A proline flanked by lysines and leucines sits in a long loop of Cmr5, a protein of the bacterial type III-B CRISPR complex. That loop and the helices beside it form the site for our binder, an antibody Fv.

The target sequence: MENLDLKCAEVGKAIAGSSAADVGLLKKALGVLEEQGVYALFLFLKIQRKKNSEEIPSSCEDFLRQTPKDKPLLGAGDLWDGLKKLSENLDDLLFARDLLRQVFIYALYHQQAKSGE

The starting design: VH: EVQLVESGGGLVQPGGSLRLSCVASGLIIKLRTMSWVRQAPGKGLEWVSAIRAYEGNTYYSDSVKGRFTISRDSSMNTLYLQMDSLRVEDTAVYFCARQQNLYNRERYYYFNVIDYWGQGTLVTVSS VL: QSVVTQPPSVSAAPGQKVTISCSGGSFDPGSFVVSWYQQLPGTAPKLLIYDNKLRASGIPDRFSGSKSGTSATLDITGLQTGDEADYYCGTYDPNSNVFVFGGGTKLTVL

Modelled complex:
């Protein structure tokens, strides 16, 4: 059985290791996700201009293309078409949001733990 | 922008060893299936090895199995290919690449694609 | 070991159409899913087509792919001299967990 919490923790920790992932960006990303949703999160992440900033949205994209293992939330093809199709199924959309929320919570905690040192 | 930059190629004698490195930017190596693909001078593409996202299971072509080891270092965001017991037929340009495992939701199948490629590093195995 | 076969070369004049075939006769038809790669002289390969027919980002629609059973094709219309390159098909073998390339097809634009 796939352990989704562990997978969220692994993705979150990896994102926190990106040079683009500071506490401010991660807090803003989490806020965008909570207030505006999954599509808006991807827009927000893709407009960032820091070195290696592409690592964050591409990691979120890859995560949704691989998760859950039995039926991934994003299929192959264009990201924006995939996000539109995801939005057409509310259960899948809410599940994707919950998974990404957990990813960003883990990323934020790992980044804060590093800076608190 | 995704970039994959290989290094560590050079001239080595048969039986020797060499380690290739691939530094990634714009993607996080641990979260991706990564592969090495080689091309001997004047020849076609030959897939060599892959390391899978997350758990890191490794796979090799029969031509290199037992001699080459793929690995990665998440802290350095770097992919490696350790090449031991090198032979003249291992002479090639070696490309670092991302090998995506993608799902077709309409037809319910997985497939693989190699969608990002580095520029390659030349390995020459010669006396 | 699974084998994927391509013709070694094809040629056509500028503005014309060319078709490059890719045969995976040893694959189960349902698991034969093809991607196409362009390698311009002296450069790294570039993804053109994946999932048999989907164009990669930035690839013009004069490049198209299709598949029937264990036979796939890449069609290039409106040939330009800049299309002169080697073209590879590739597919994943889920039974052995390896990726397999065809032998490549050299396109000459005359």
């Amino acid at each position: 059985m796939e352990n989704l919490d562990l997978k969220c923790a692994e993705v979150g920790k990896a994102i926190a290791g990106s040079s683009a992932a500071d506490v401010g960006l991660l807090k803003k990303a989490l806020g965008v996700l909570e207030e505006q949703g999954v599509y808006a999160l991807f827009l927000f992440l893709k407009i960032q201009r820091k070195k290696n900033s592409e690592e964050i949205p591409s990691s979120c994209e890859d995560f949704l293309r691989q998760t859950p293992k039995d039926k991934p939330l994003l299929g192959a093809g264009d990201l924006w078409d995939g996000l539109k199709k995801l939005s057409e199924n509310l259960d899948d959309l809410l599940f994707a949001r919950d998974l990404l929320r957990q990813v960003f919570i883990y990323a934020l905690y790992h980044q804060q733990a590093k800076s608190g040192e | 922008e995704v970039q994959l930059v290989e290094s560590g190629g050079g001239l080595v004698q048969p039986g020797g060893s060499l380690r290739l490195s691939c530094v990634a930017s714009g993607l996080i190596i641990k979260l991706r299936t990564m592969s090495w693909v080689r091309q001997a001078p004047g020849k076609g593409l030959e897939w060599v090895s892959a390391i899978r996202a997350y758990e890191g299971n490794t796979y090799y072509s029969d031509s290199v199995k037992g001699r080459f080891t793929i690995s990665r270092d998440s802290s350095m965001n770097t992919l490696y290919l350790q090449m031991d017991s090198l032979r003249v037929e291992d002479t090639a340009v070696y490309f670092c690449a991302r090998q995506q495992n993608l799902y077709n939701r309409e037809r319910y199948y997985y497939f693989n694609v190699i969608d990002y490629w580095g520029q390659g590093t030349l390995v020459t195995v010669s006396s | 070991q699974s084998v994927v076969t391509q013709p070694p070369s094809v040629s056509a004049a500028p503005g014309q159409k060319v078709t490059i075939s890719c045969s995976g006769g040893s694959f189960d038809p349902g698991s034969f899913v093809v991607s196409w790669y362009q390698q311009l002289p002296g450069t790294a390969p570039k993804l053109l087509i994946y999932d048999n027919k989907l164009r990669a980002s930035g690839i013009p629609d004069r490049f198209s792919g299709s598949k029937s059973g264990t036979s796939a094709t890449l069609d290039i219309t409106g040939l330009q001299t800049g299309d002169e390159a080697d073209y590879y098909c590739g597919t994943y073998d889920p039974n052995s967990n390896v990726f397999v390339f065809g032998g490549g097809t050299k396109l000459t634009v005359l």

All structures and binding outcomes here are computed, and none has been tested by experiment. Numbering runs sequentially along each chain. Antibody residues are marked heavy or light, and the rest belong to the target.

At the start, heavy CDR-H1 and CDR-H2 lie against the target's helices, while CDR-H3 follows the loop around Pro72. Each variant is compared with the baseline, the best design so far.

Problem: Is heavy Q100R favourable or unfavourable for binding?

Solution: Favourable, by prediction. Heavy Gln100, in CDR-H3, only grazes the target's Asp62. Arginine forms salt bridges with both Glu61 and Asp62, which probably outweigh the like charge of nearby Arg65 and two small contacts lost in CDR-H1. This variant becomes the baseline.

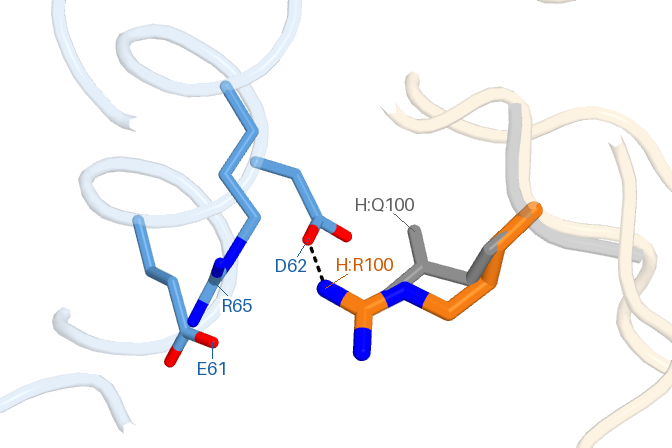
Heavy Q100R with Glu61, Asp62 and Arg65, showing the old side chain in gray, the new one in orange and the target's residues in blue. Throughout, dashed lines are the polar contacts of just the one model drawn; the text follows the consensus of the predictions, so the two can differ.

Problem: Is heavy G26H together with light Y50R harmful or helpful?

Solution: Harmful, the prediction suggests. In CDR-H1, heavy Gly26 makes backbone hydrogen bonds to Asn52 and Glu55. Histidine keeps the Glu55 bond and meets Asn52 with packing and a hydrogen bond. In the light framework, Arg50 bonds to the backbone of Ala76, which light Tyr50 only brushes. These contacts don't explain the decline, and neither edit can be blamed alone. Both are dropped.

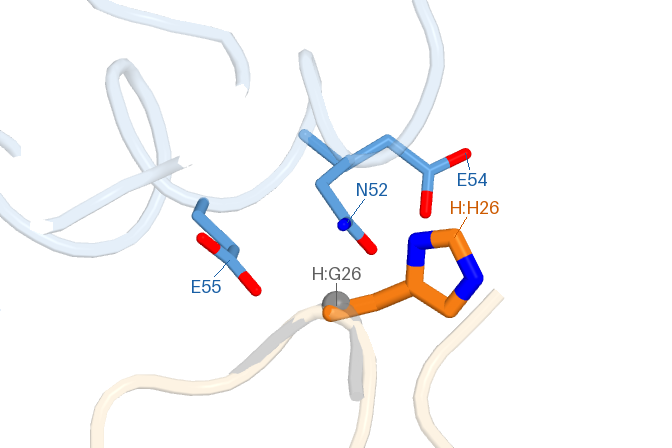
Heavy G26H with the target's Asn52, Glu54 and Glu55.

Problem: What happens to binding if we go with heavy E106D?

Solution: Predicted binding is roughly unchanged. Heavy Glu106, in CDR-H3, forms a salt bridge with Lys85, and the shorter aspartate scarcely reaches that lysine. Heavy Arg32 meanwhile gains packing on Ser58. The bridge seems dispensable, but with no gain overall, the baseline stays.

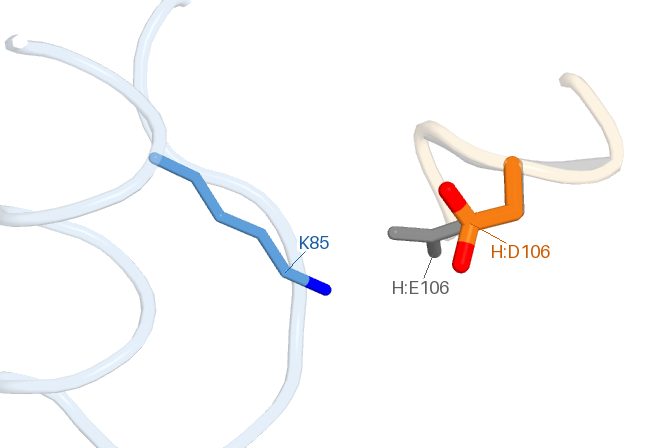
Heavy E106D with the target's Lys85.

Problem: Would heavy Y103D be favourable or unfavourable?

Solution: Strongly unfavourable in the model. Heavy Tyr103, in CDR-H3, rests on Lys71 and Pro72 and makes a backbone-to-backbone hydrogen bond with Ala76. With aspartate, the antibody has no reliable predicted placement. An acid might look attractive beside a lysine, but this spot probably needs the ring's broad surface. We keep tyrosine.

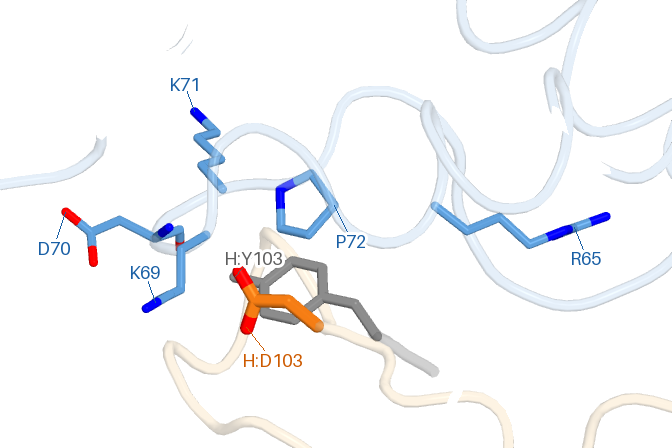
Heavy Y103D with the target's Arg65 and Lys69 through Pro72.

Problem: Is heavy F111Y harmful or helpful?

Solution: Very harmful to predicted binding. Heavy Phe111, in CDR-H3, packs against Ala76, and so does tyrosine. However, heavy Leu102 loses its own contact with Ala76, while heavy Arg105 gains a hydrogen bond to the backbone of Leu73. The added hydroxyl may disturb a snug nonpolar fit, though these shifts hardly account for so large a drop. Phenylalanine stays.

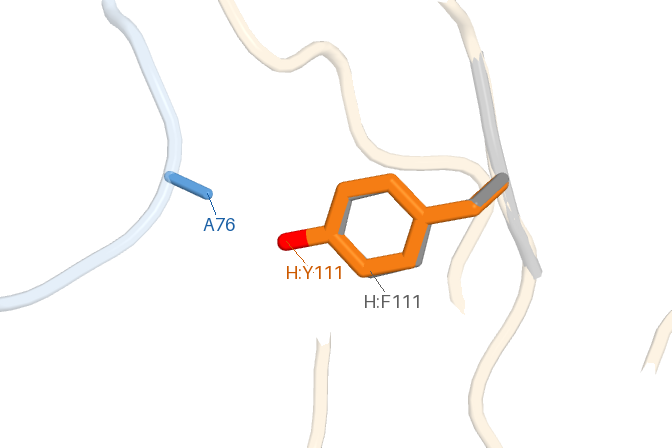
Heavy F111Y with the target's Ala76.

Problem: What happens to binding with heavy R105N?

Solution: It is predicted to get much weaker. Despite the like charge of Lys71 nearby, heavy Arg105 in CDR-H3 does several jobs: it hydrogen bonds to the backbone of Pro72, lies along Leu73, Leu74 and Gly75, and forms a salt bridge with Asp92. Asparagine keeps only the Gly75 contact, and heavy Tyr103 slips off Lys71. Both length and charge probably matter, so arginine is retained.

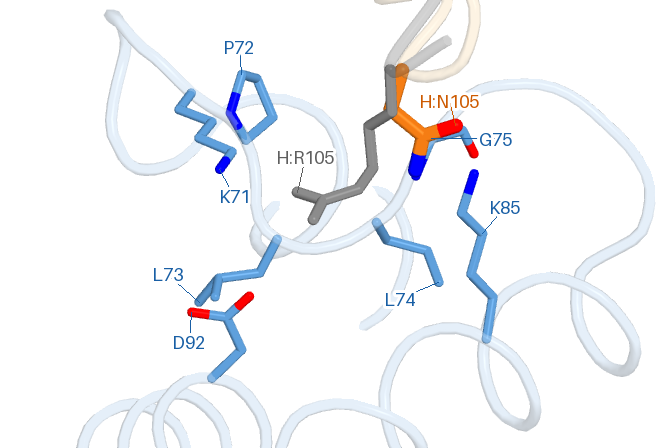
Heavy R105N with the target's Lys71 through Gly75, Lys85 and Asp92.

Problem: Is heavy R32G favourable or unfavourable?

Solution: Neither; it looks neutral in the model. Heavy Arg32, in CDR-H1, hydrogen bonds to Ser58 and Ser59 and forms a salt bridge with Asp62. Glycine makes no lasting contact, but heavy Arg98 now pairs with Asp62, which may compensate. The baseline is unchanged.

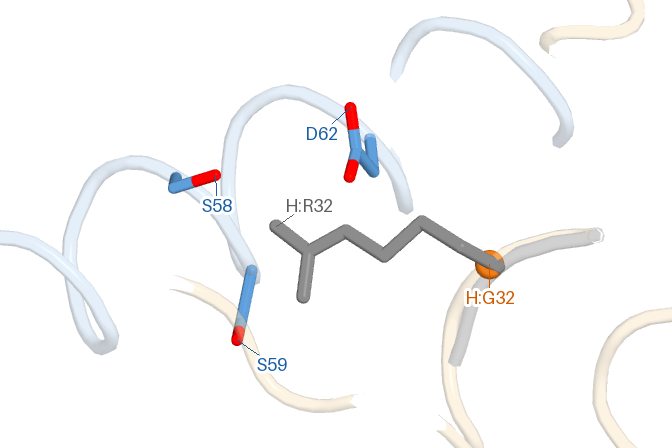
Heavy R32G with the target's Ser58, Ser59 and Asp62.

Problem: Does heavy F111P harm or help?

Solution: It is predicted to do great harm. In place of heavy Phe111 packing on Ala76, we get a complex that cannot be modelled with confidence. Proline removes the aromatic ring and constrains the backbone, and either could unsettle CDR-H3. The edit is discarded.

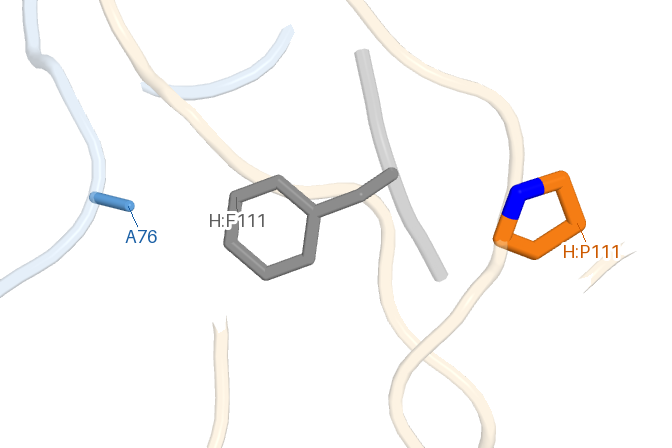
Heavy F111P laid onto the baseline's pose, with the target's Ala76.

Problem: What happens if we go with light Y50F?

Solution: Nothing really; computed binding is about the same. Light Tyr50 makes glancing contact with Ala76 and Gly77, and phenylalanine just brushes Ala76. The hydroxyl seems to contribute little at this edge of the interface. We stay with the baseline.

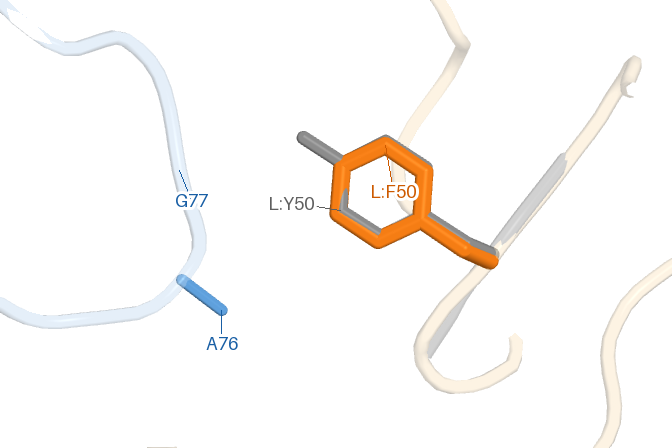
Light Y50F with the target's Ala76 and Gly77.

Problem: Is heavy I28D favourable or unfavourable for binding?

Solution: Highly unfavourable, by prediction. Heavy Ile28, in CDR-H1, packs against Ala14 and Glu55, whereas aspartate keeps only Ala14. Hydrogen bonds from heavy Glu1, Gly26 and Arg32 to the target also disappear. New contacts, heavy Lys30 with Glu10 and heavy Leu31 with Gln66, don't make up for it. An acid probably fits poorly between a nonpolar alanine and another acid, and isoleucine stays.

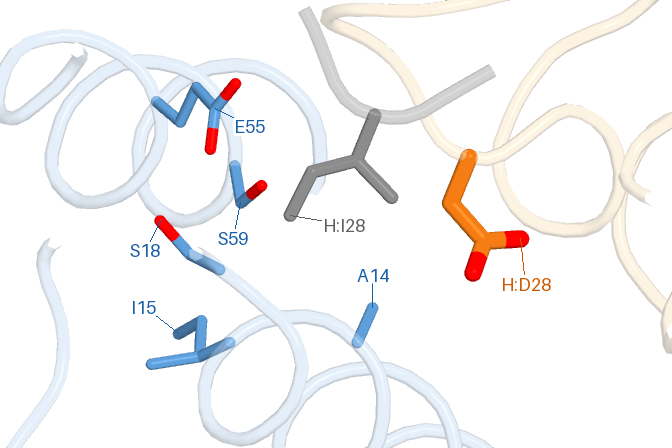
Heavy I28D with the target's Ala14, Ile15, Ser18, Glu55 and Ser59.

Problem: Are heavy Y54G and heavy R105S together harmful or helpful?

Solution: Very harmful, the model suggests. In the baseline, heavy Tyr54 in CDR-H2 covers Lys7, Glu10 and Val11, while heavy Arg105 reaches along the loop to Asp92. With both shortened, no dependable binding pose emerges. The asparagine variant makes the loss of arginine a plausible cause, but the two effects can't be separated. Neither edit is kept.

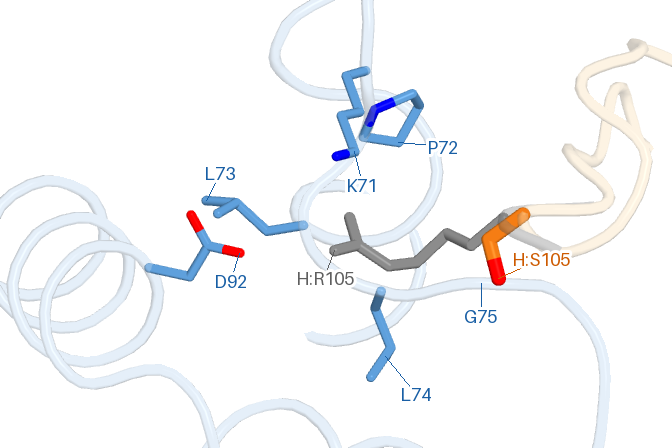
Heavy R105S laid onto the baseline's pose, with the target's Lys71 through Gly75 and Asp92.

Problem: What happens to binding if we combine heavy R105S with light V98I?

Solution: It gets far weaker in the prediction. Light Val98, in CDR-L3, has no stable target contact to lose, while serine at heavy 105 is too short to span the loop as arginine does. The antibody's placement again becomes uncertain. Suspicion falls on the serine, although it is not tested alone. The baseline stands.

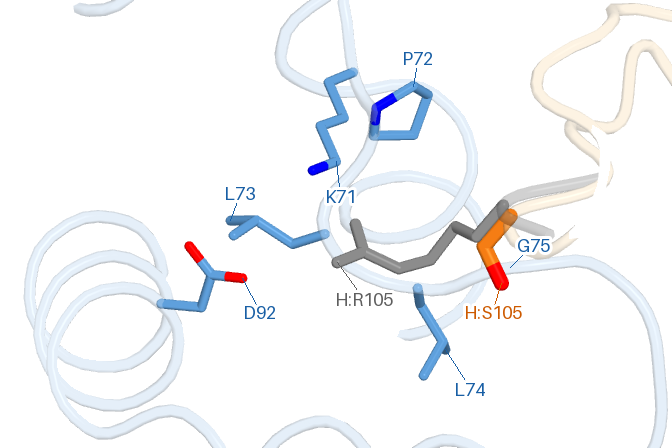
Heavy R105S laid onto the baseline's pose, with the target's loop residues Lys71 through Gly75 and helix residue Asp92.

Problem: Is heavy R52G with heavy Y54L favourable or unfavourable?

Solution: Favourable, as modelled. Both positions lie in CDR-H2. Neither arginine nor glycine at heavy 52 holds a steady target contact, and heavy Leu54 packs only on Lys7, giving up tyrosine's contacts with Glu10 and Val11. Heavy Lys30 gains a salt bridge with Glu10, while heavy Arg32 loses one hydrogen bond to Ser58. Smaller side chains may give the lysine room, but neither edit can take the credit alone. Both join the baseline.

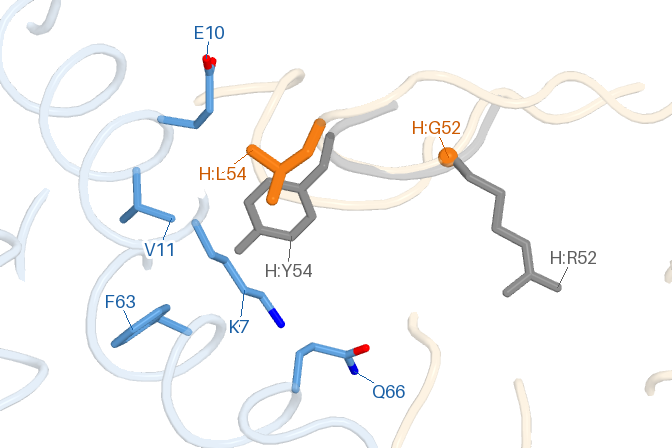
Heavy Y54L and R52G with the target's Lys7, Glu10, Val11, Phe63 and Gln66.

Problem: Is heavy A53P with heavy N101G harmful or helpful?

Solution: Severely harmful to predicted binding. Heavy Ala53, in CDR-H2, has no persistent target contact, and heavy Asn101, in CDR-H3, only skims Gln66. Yet the variant has no trustworthy pose. Proline restricts a backbone and glycine loosens it, so either loop may change shape. The pair is dropped.

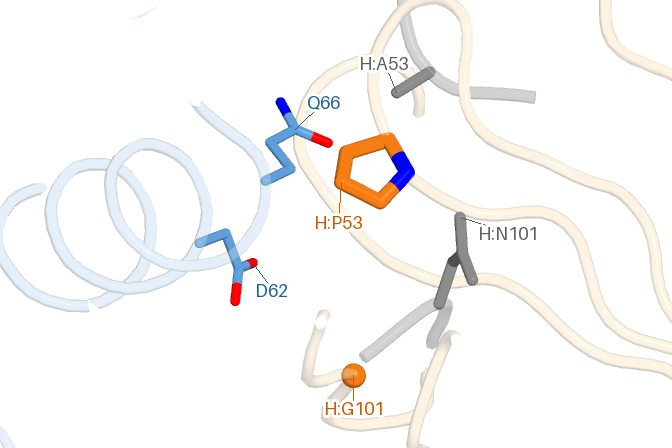
Heavy A53P and N101G with the target's Asp62 and Gln66.

Problem: What happens with heavy N101G alone?

Solution: Predicted binding gets much weaker. The model again cannot place the antibody confidently, so this edit suffices for the drop, leaving the proline's effect unknown. Losing a faint contact with Gln66 doesn't explain it; heavy Asn101 may instead help hold CDR-H3 in shape. Asparagine stays.

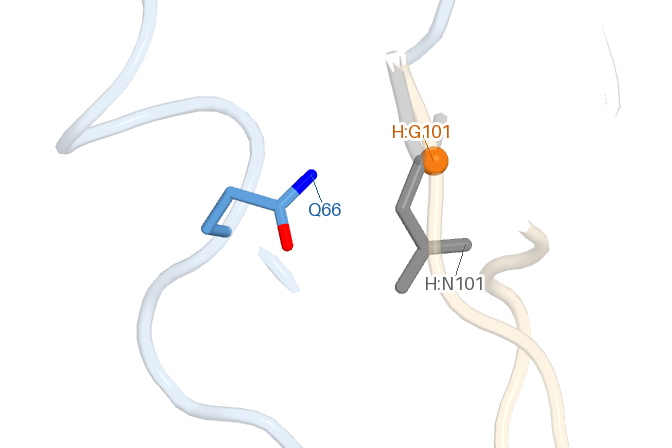
Heavy N101G laid onto the baseline's pose, with the target's Gln66.

The best design carries heavy Q100R, R52G and Y54L. It has a confidently modelled interface and is predicted to bind far better than the start.

Its sequence: VH: EVQLVESGGGLVQPGGSLRLSCVASGLIIKLRTMSWVRQAPGKGLEWVSAIGALEGNTYYSDSVKGRFTISRDSSMNTLYLQMDSLRVEDTAVYFCARQRNLYNRERYYYFNVIDYWGQGTLVTVSS VL: QSVVTQPPSVSAAPGQKVTISCSGGSFDPGSFVVSWYQQLPGTAPKLLIYDNKLRASGIPDRFSGSKSGTSATLDITGLQTGDEADYYCGTYDPNSNVFVFGGGTKLTVL

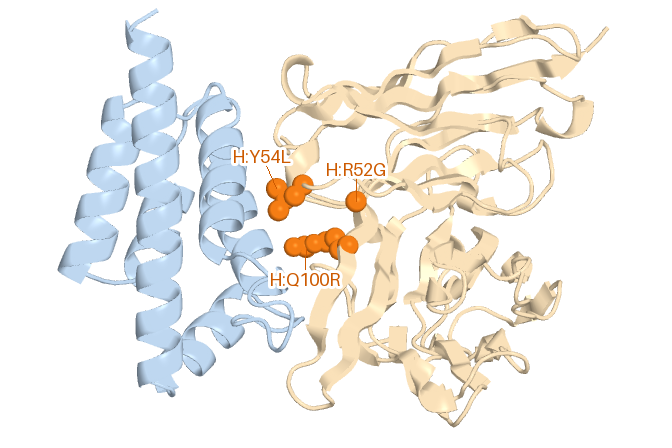
The final complex, with the target in pale blue, the binder in pale orange and the side chains that differ from the start as orange spheres.

So what does Cmr5 want? Along its loop, the predictions favor an aromatic ring at heavy 103 over Lys71 and Pro72, a long, positive arginine at heavy 105 reaching Asp92, and phenylalanine at heavy 111 beside heavy Leu102 on Ala76. On the helices, they favor nonpolar packing from heavy Ile28 around Ala14 and arginine at heavy 100 facing Glu61 and Asp62. Heavy Gly52 and Leu54 are favored as a pair, accompanied by a salt bridge from heavy Lys30 to Glu10.

Heavy 32, heavy 106 and light 50 each tolerate a substitution. The predictions argue against aspartate at heavy 28 or 103, short side chains at heavy 105, tyrosine or proline at heavy 111, and glycine at heavy 101, even though the asparagine there hardly meets the target.